# Single-residue edits to a nanobody against a PEGA domain-containing protein

Target, a PEGA domain-containing protein from Myxococcota (possibly one domain of it): MSFVTRTLAGLAIVLSTSAAVVACRPAAEPRTVSMRMVGSPANASVTIDDIFVGRLDIVAARGVALPVGTHRVSVEAPGYLPWDKIVEAKEGAGPVRLEVRLVATPD

Starting nanobody (VHH): QVQLVESGGALVQPGGSLRLSCAASGFISSNTLSSWYRQAPGKEREWVAAIGSVMSRTSYEDSVKGRFTISRDDARNTVYLQMNSLKPEDTAVYYCARRDLVGVDGERYWGQGTQVTVSS

Predicted structure:
Amino acid sequence: MSFVTRTLAGLAIVLSTSAAVVACRPAAEPRTVSMRMVGSPANASVTIDDIFVGRLDIVAARGVALPVGTHRVSVEAPGYLPWDKIVEAKEGAGPVRLEVRLVATPD
Amino acid sequence: QVQLVESGGALVQPGGSLRLSCAASGFISSNTLSSWYRQAPGKEREWVAAIGSVMSRTSYEDSVKGRFTISRDDARNTVYLQMNSLKPEDTAVYYCARRDLVGVDGERYWGQGTQVTVSS
Repeated sequence: MSFVTRTLAGLAIVLSTSAAVVACRPAAEPRTVSMRMVGSPANASVTIDDIFVGRLDIVAARGVALPVGTHRVSVEAPGYLPWDKIVEAKEGAGPVRLEVRLVATPD
Repeated sequence: QVQLVESGGALVQPGGSLRLSCAASGFISSNTLSSWYRQAPGKEREWVAAIGSVMSRTSYEDSVKGRFTISRDDARNTVYLQMNSLKPEDTAVYYCARRDLVGVDGERYWGQGTQVTVSS
């Protein structure tokens, strides 16, 4: 049994390679962004994506967890012109803030 | 108090189909996000699919897209998961969850789970 062992002491130049660690987000339930509303009249009906979500005063007091993505927000009351807006809920952009003051119909 | 009860779990062969149901009782908000999660033995619970009243849209985890369909029947206060082309890796306890979207930190409610086993 013969072993040839060589020990070399040498200058090693270490090339550092920076591998960028890309953080991947795991699959998860759709994230939500807070939506805050203020406005009048208090008893106006708030609808998001054709679904009634509550009275304006309740929605204003409690807020809505709005799933990430594009939404249509509508606010209506008898005797007022309808109001609606397309809003974008984006992660990290902060709360969606809406001021809604319905305009009464003339006369 | 909201209670969620899953049903429909069974033993099926690969390529088979199942339909899971999640019936809700108690206080029911019209503005909810309903989801299915699953947990295989020794693994963390993972999200599978969601359907929201606010979004009016469905969403799916990538590995189930095209095979699973989430739906709801508001008259029965029930959410469904239609599972087609089942694979052994779909074996898990399936849980339904529901979250109230009115309120910044609405509570999430969970069912007890229903077992799905895909095995030859």

The modelled site comprised the target loop from Ala27 to Pro30, strand residues including Thr32, Ile51, Val53 and Ala65, and the neighbouring Arg62 and Gly63. The binder's framework residue Trp47 lay against the loop, and its Leu33, Ser35 and Arg108 surrounded target Glu29. In CDR3, binder Leu101 and Gly103 made backbone-to-backbone hydrogen bonds with target Ala65 and Gly63, respectively.

All structures were computed, and the binding effects estimated from them have not been tested experimentally. Residues were numbered sequentially along each chain, not by an antibody scheme. Each round applied one edit to the reference, meaning the best design up to that point.

Round 1. Aspartate was put in place of binder Val104, a CDR3 residue that only grazed target Ser34, Arg36, Arg62 and Ala65. The edit was predicted to be harmless but of no benefit, and it was not kept. The aspartate formed a hydrogen bond with target Ser34, a salt bridge with Arg36 and a backbone hydrogen bond with Arg62, and it rested against Gly63. The cost of stripping water from a carboxylate may have offset these interactions.

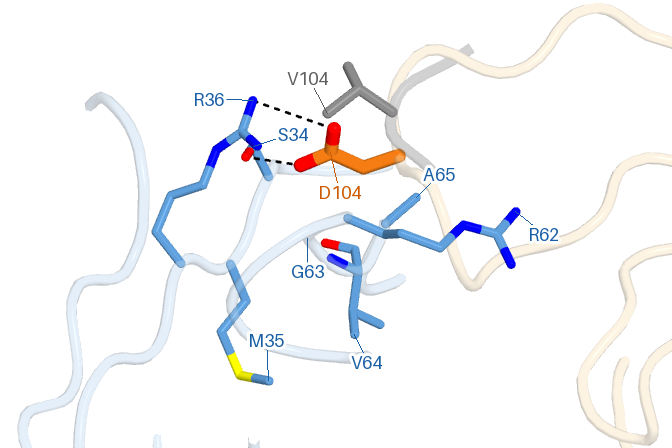
Aspartate (orange) in place of binder Val104 (gray), with target residues in blue, including Ser34, Arg36, Arg62 and Gly63. In every panel, a dashed line is a polar contact in that particular model; a bond that most other predictions lack is treated as absent in the text.

Round 2. Glycine was tried in place of binder Met55, which had no persistent target contact from its position in CDR2. Predicted binding was essentially unchanged, and the reference stood. The glycine brushed target Asp49, against which binder Val54 now packed, while binder Ser53 lost contact with target Ile51. The methionine side chain had apparently contributed little.

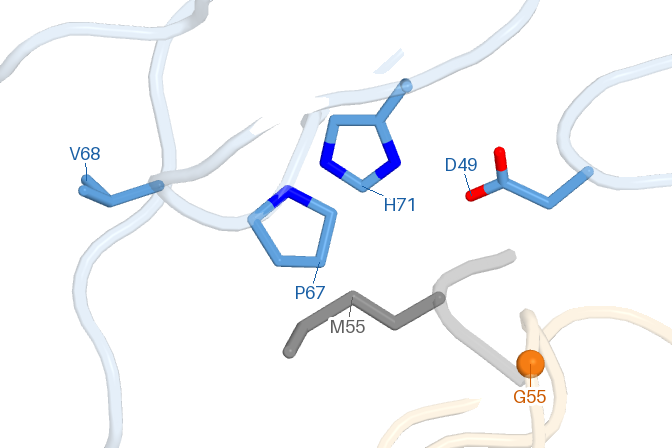
Glycine in place of binder Met55, with target Asp49, Pro67, Val68 and His71.

Round 3. Arginine was introduced in place of binder Ser56 in CDR2, which lightly touched target Asp49 and Ile51. The predicted effect was neutral, so serine stayed. The arginine found no lasting partner, and binder Ser53 no longer packed against target Ile51. A nearby acidic residue was evidently not enough to secure a salt bridge.

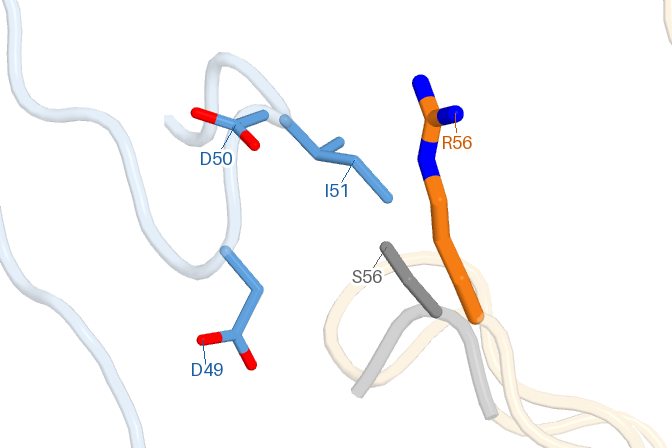
Arginine in place of binder Ser56, with target Asp49, Asp50 and Ile51.

Round 4. Leucine was put in place of binder Asn31, a CDR1 residue lying against target Val53. The variant was predicted to bind much more tightly and became the reference. Leucine kept that contact, and binder Val54 gained one with target Asp49. A nonpolar side chain probably suited the valine surface better than an amide, which gives up hydrogen bonds to water on burial.

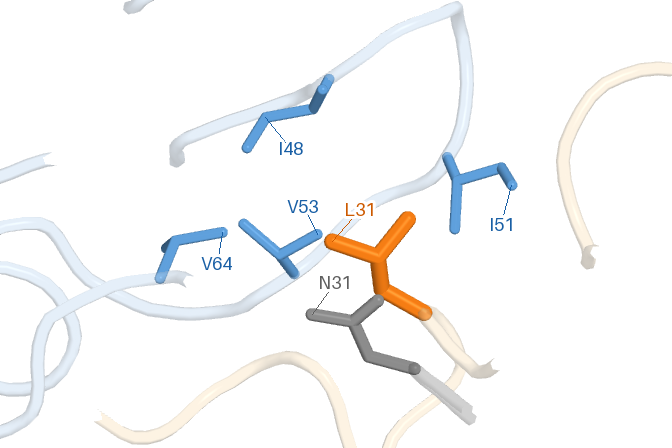
Leucine in place of binder Asn31, with target Ile48, Ile51, Val53 and Val64.

Round 5. Lysine was tried in place of binder Leu33 in CDR1, which packed against target Glu29. This was expected to reduce affinity sharply, and leucine was retained. The variant could not be positioned reliably on the target, so its contacts were unknown. Although lysine can pair with glutamate, here it may have removed useful packing and crowded a second positive charge into a site already served by binder Arg108.

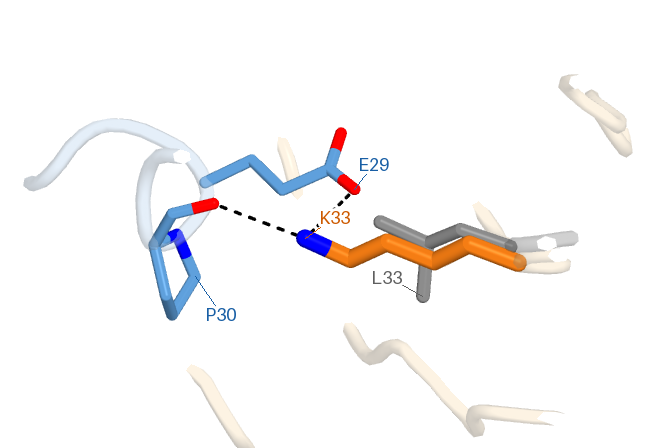
Lysine in place of binder Leu33, with target Glu29 and Pro30.

Round 6. Leucine was introduced in place of binder Arg99, a CDR3 residue hydrogen-bonded to target Thr32. The edit was predicted to impair binding and was dropped. Leucine only skimmed the threonine, although binder Val102 gained packing against target Arg62 and binder Gly103 gained a backbone hydrogen bond with target Ala65. These additions apparently did not make up for the lost polar contact.

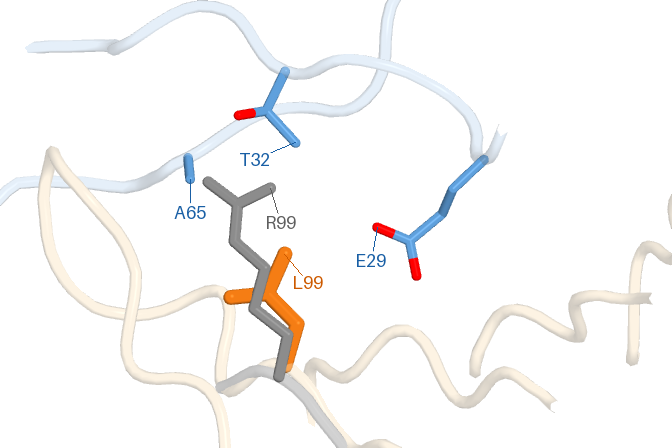
Leucine in place of binder Arg99, with target Glu29, Thr32 and Ala65.

Round 7. Glutamate was put in place of binder Ser35 in CDR1, which formed a hydrogen bond with target Glu29. The predicted effect was strongly negative, and serine stayed. No dependable model of the complex emerged. The longer side chain probably did not fit where the small hydroxyl had, and repulsion between the carboxylates may have added to the penalty.

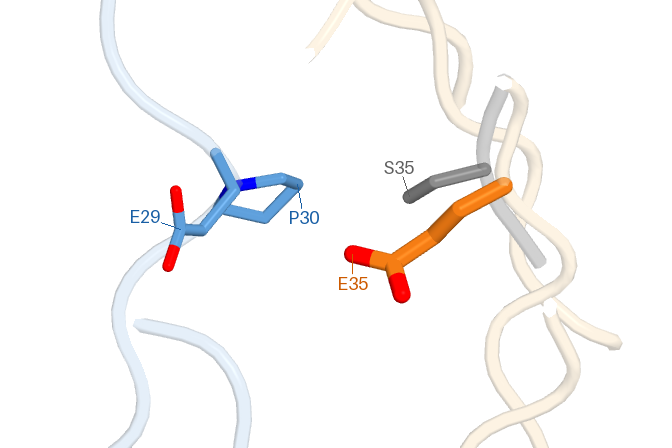
Glutamate in place of binder Ser35, with target Glu29 and Pro30.

Round 8. Histidine was tried in place of binder Val102 in CDR3, which lay against target Val53 and hydrogen-bonded through its backbone to target Arg62. The variant was predicted to bind more weakly and was set aside. Histidine preserved both interactions and added a hydrogen bond to the backbone of target Val53, so the contacts did not explain the decline.

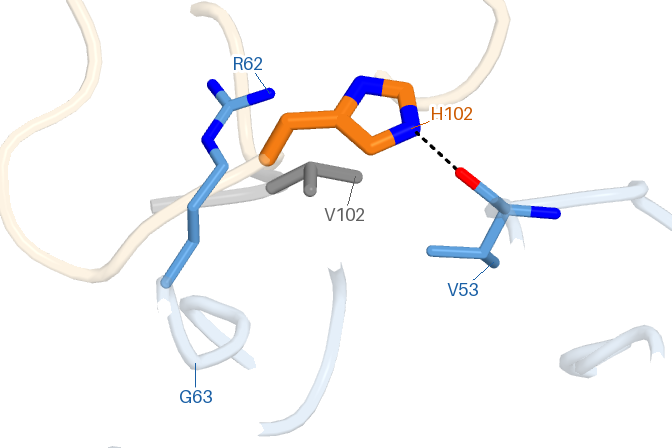
Histidine in place of binder Val102, with target Val53, Arg62 and Gly63.

Round 9. Tyrosine was introduced in place of binder Arg57, a CDR2 residue in marginal contact with target Thr70 and His71. Affinity was expected to stay about the same, and the reference was unchanged. The ring settled against target Pro30 and Pro67. Aromatic rings often pair well with proline, but this added packing brought no net predicted gain.

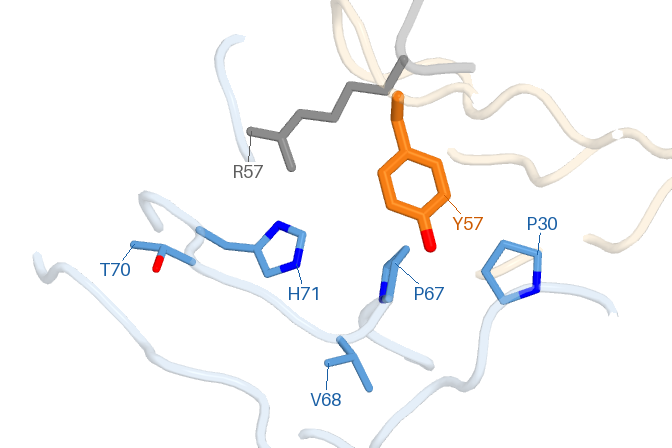
Tyrosine in place of binder Arg57, with target Pro30, Pro67, Thr70 and His71.

Round 10. Arginine was put in place of binder Ser35, the CDR1 hydrogen-bond partner of target Glu29. The edit was predicted to be very harmful and was discarded. The bound arrangement was too uncertain for contacts to be assigned. Because long side chains of either charge fared badly, limited space was the likeliest constraint at this position.

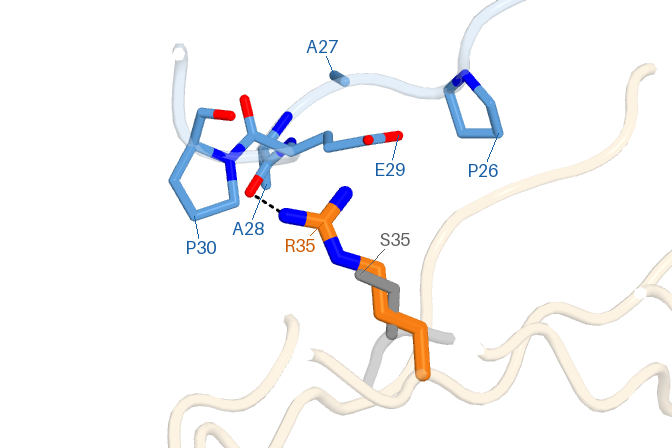
Arginine in place of binder Ser35, with the target segment from Pro26 to Pro30.

Round 11. Leucine was tried in place of binder Val102, which touched target Val53 and used its backbone to hydrogen-bond to target Arg62. This edit was expected to enhance affinity and was carried forward. Leucine kept those interactions and also packed against target Val59 and Arg62. Its extra reach probably let it span the space between the target's strand and helix.

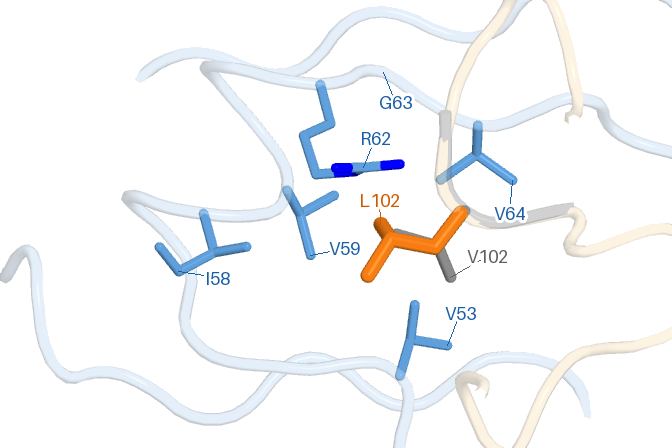
Leucine in place of binder Val102, with target Val53, Ile58, Val59 and Arg62.

Round 12. Alanine was introduced in place of binder Leu101 in CDR3, which paired backbones with target Ala65 and packed against that residue and target Pro67. The variant was predicted to bind far more weakly and was not adopted. Modelling gave no trustworthy placement on the target. Alanine can make the same backbone hydrogen bonds, so the loss of side-chain packing was the probable cause.

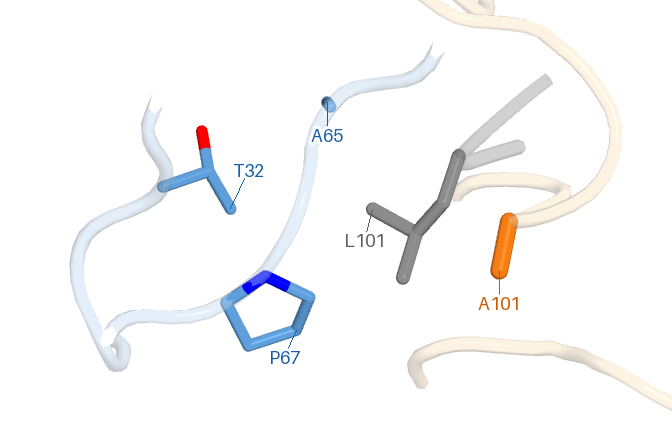
Alanine in place of binder Leu101, overlaid on the reference pose, with target Thr32, Ala65 and Pro67.

Round 13. Tryptophan was put in place of the same binder Leu101, with its contacts to target Ala65 and Pro67. The edit was predicted to impair binding severely, and leucine remained. Again the complex could not be modelled with confidence. Together with the alanine result, this suggested a space matched to leucine, which a methyl group underfilled and an indole overfilled.

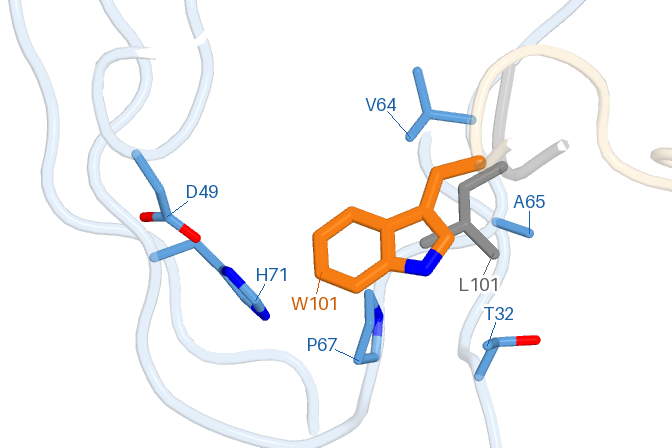
Tryptophan in place of binder Leu101, with target Thr32, Asp49, Val64, Ala65, Pro67 and His71.

Round 14. Phenylalanine was tried in place of binder Gly52, a CDR2 residue without a stable target contact. The predicted effect was positive, and the variant became the reference. The ring packed against target Pro30 and Pro67. New hydrogen bonds also joined binder Tyr37 to target Glu29 and binder Arg57 to the backbone of target Val68. The ring probably filled vacant space. Tyrosine had reached the same prolines in round 9 with no predicted benefit, so the direction of approach or the accompanying hydrogen bonds may have mattered.

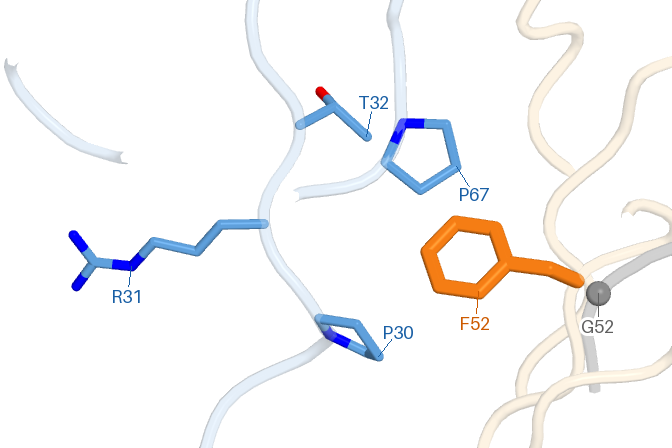
Phenylalanine in place of binder Gly52, with target Pro30, Arg31, Thr32 and Pro67.

Round 15. Tyrosine was introduced in place of binder Arg99, which still hydrogen-bonded to target Thr32. This was expected to reduce affinity, and arginine was kept. Tyrosine lay against target Ala65 instead, and binder Val54 gained contact with target Ile51. Binder Tyr37 lost its hydrogen bond to target Glu29, and binder Asp100 lost a salt bridge with target Arg62. As in round 6, packing seemed a poor substitute for the arginine's hydrogen bond.

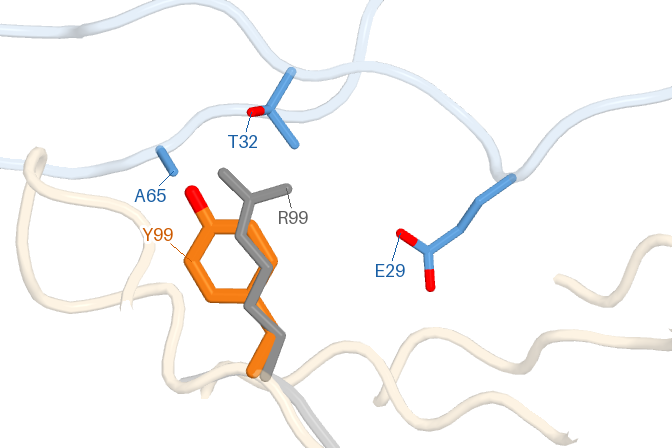
Tyrosine in place of binder Arg99, with target Glu29, Thr32 and Ala65.

Round 16. Asparagine was put in place of binder Leu102, which packed against target Val53, Val59 and Arg62 and hydrogen-bonded to the last through its backbone. The predicted effect was neutral, and the reference stood. Asparagine exchanged those contacts for a hydrogen bond to the backbone of target Val53, while binder Leu31 gained packing against target Ile51. Histidine had made the same hydrogen bond yet fared poorly, so the similar size and branching of leucine and asparagine may have counted for more than polarity.

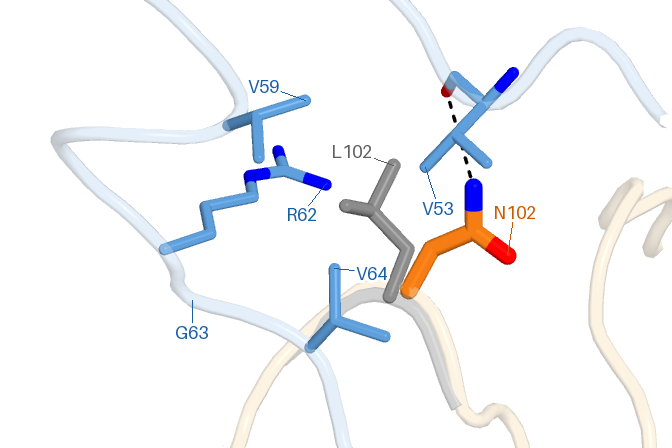
Asparagine in place of binder Leu102, with target Val53, Val59, Arg62, Gly63 and Val64.

The best design overall was the reference established in round 14: QVQLVESGGALVQPGGSLRLSCAASGFISSLTLSSWYRQAPGKEREWVAAIFSVMSRTSYEDSVKGRFTISRDDARNTVYLQMNSLKPEDTAVYYCARRDLLGVDGERYWGQGTQVTVSS

It carried leucine in place of Asn31, phenylalanine in place of Gly52 and leucine in place of Val102. It was predicted to bind much more tightly than the starting nanobody, and its interface was modelled with confidence.

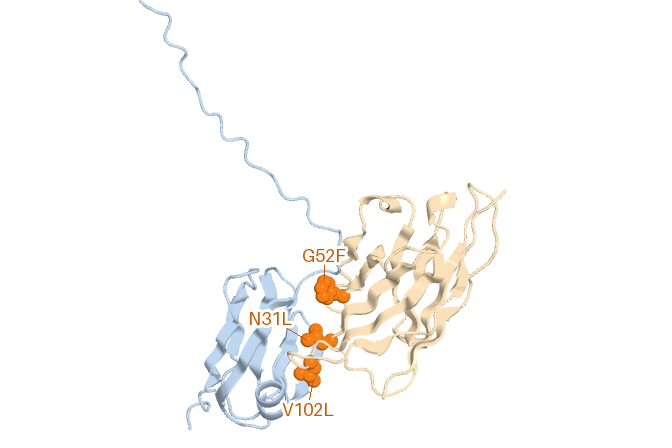
The whole final complex, with the target pale blue, the binder pale orange and the side chains that differ from the start as orange spheres.

Overall, the predictions favored a binder that combined close nonpolar packing with a polar network around target Glu29 and Thr32. The packing came from binder Leu31 against target Val53, binder Phe52 against target Pro30 and Pro67, and binder Leu101 against target Ala65. Binder position 102 did best with a medium-sized, branched side chain, either leucine or asparagine. Around target Glu29, the models preferred a small hydroxyl at binder position 35 and leucine at 33, while target Thr32 was best served by arginine at binder position 99. Binder Trp47, Gly103 and Arg108 held their contacts in both the starting and final models but were never varied.

The predictions disfavored long charged side chains at binder position 35, lysine at 33, much smaller or larger residues at 101, histidine at 102, and leucine or tyrosine at 99. The edits tried at binder positions 55, 56, 57 and 104 made little predicted difference, even where they added contacts.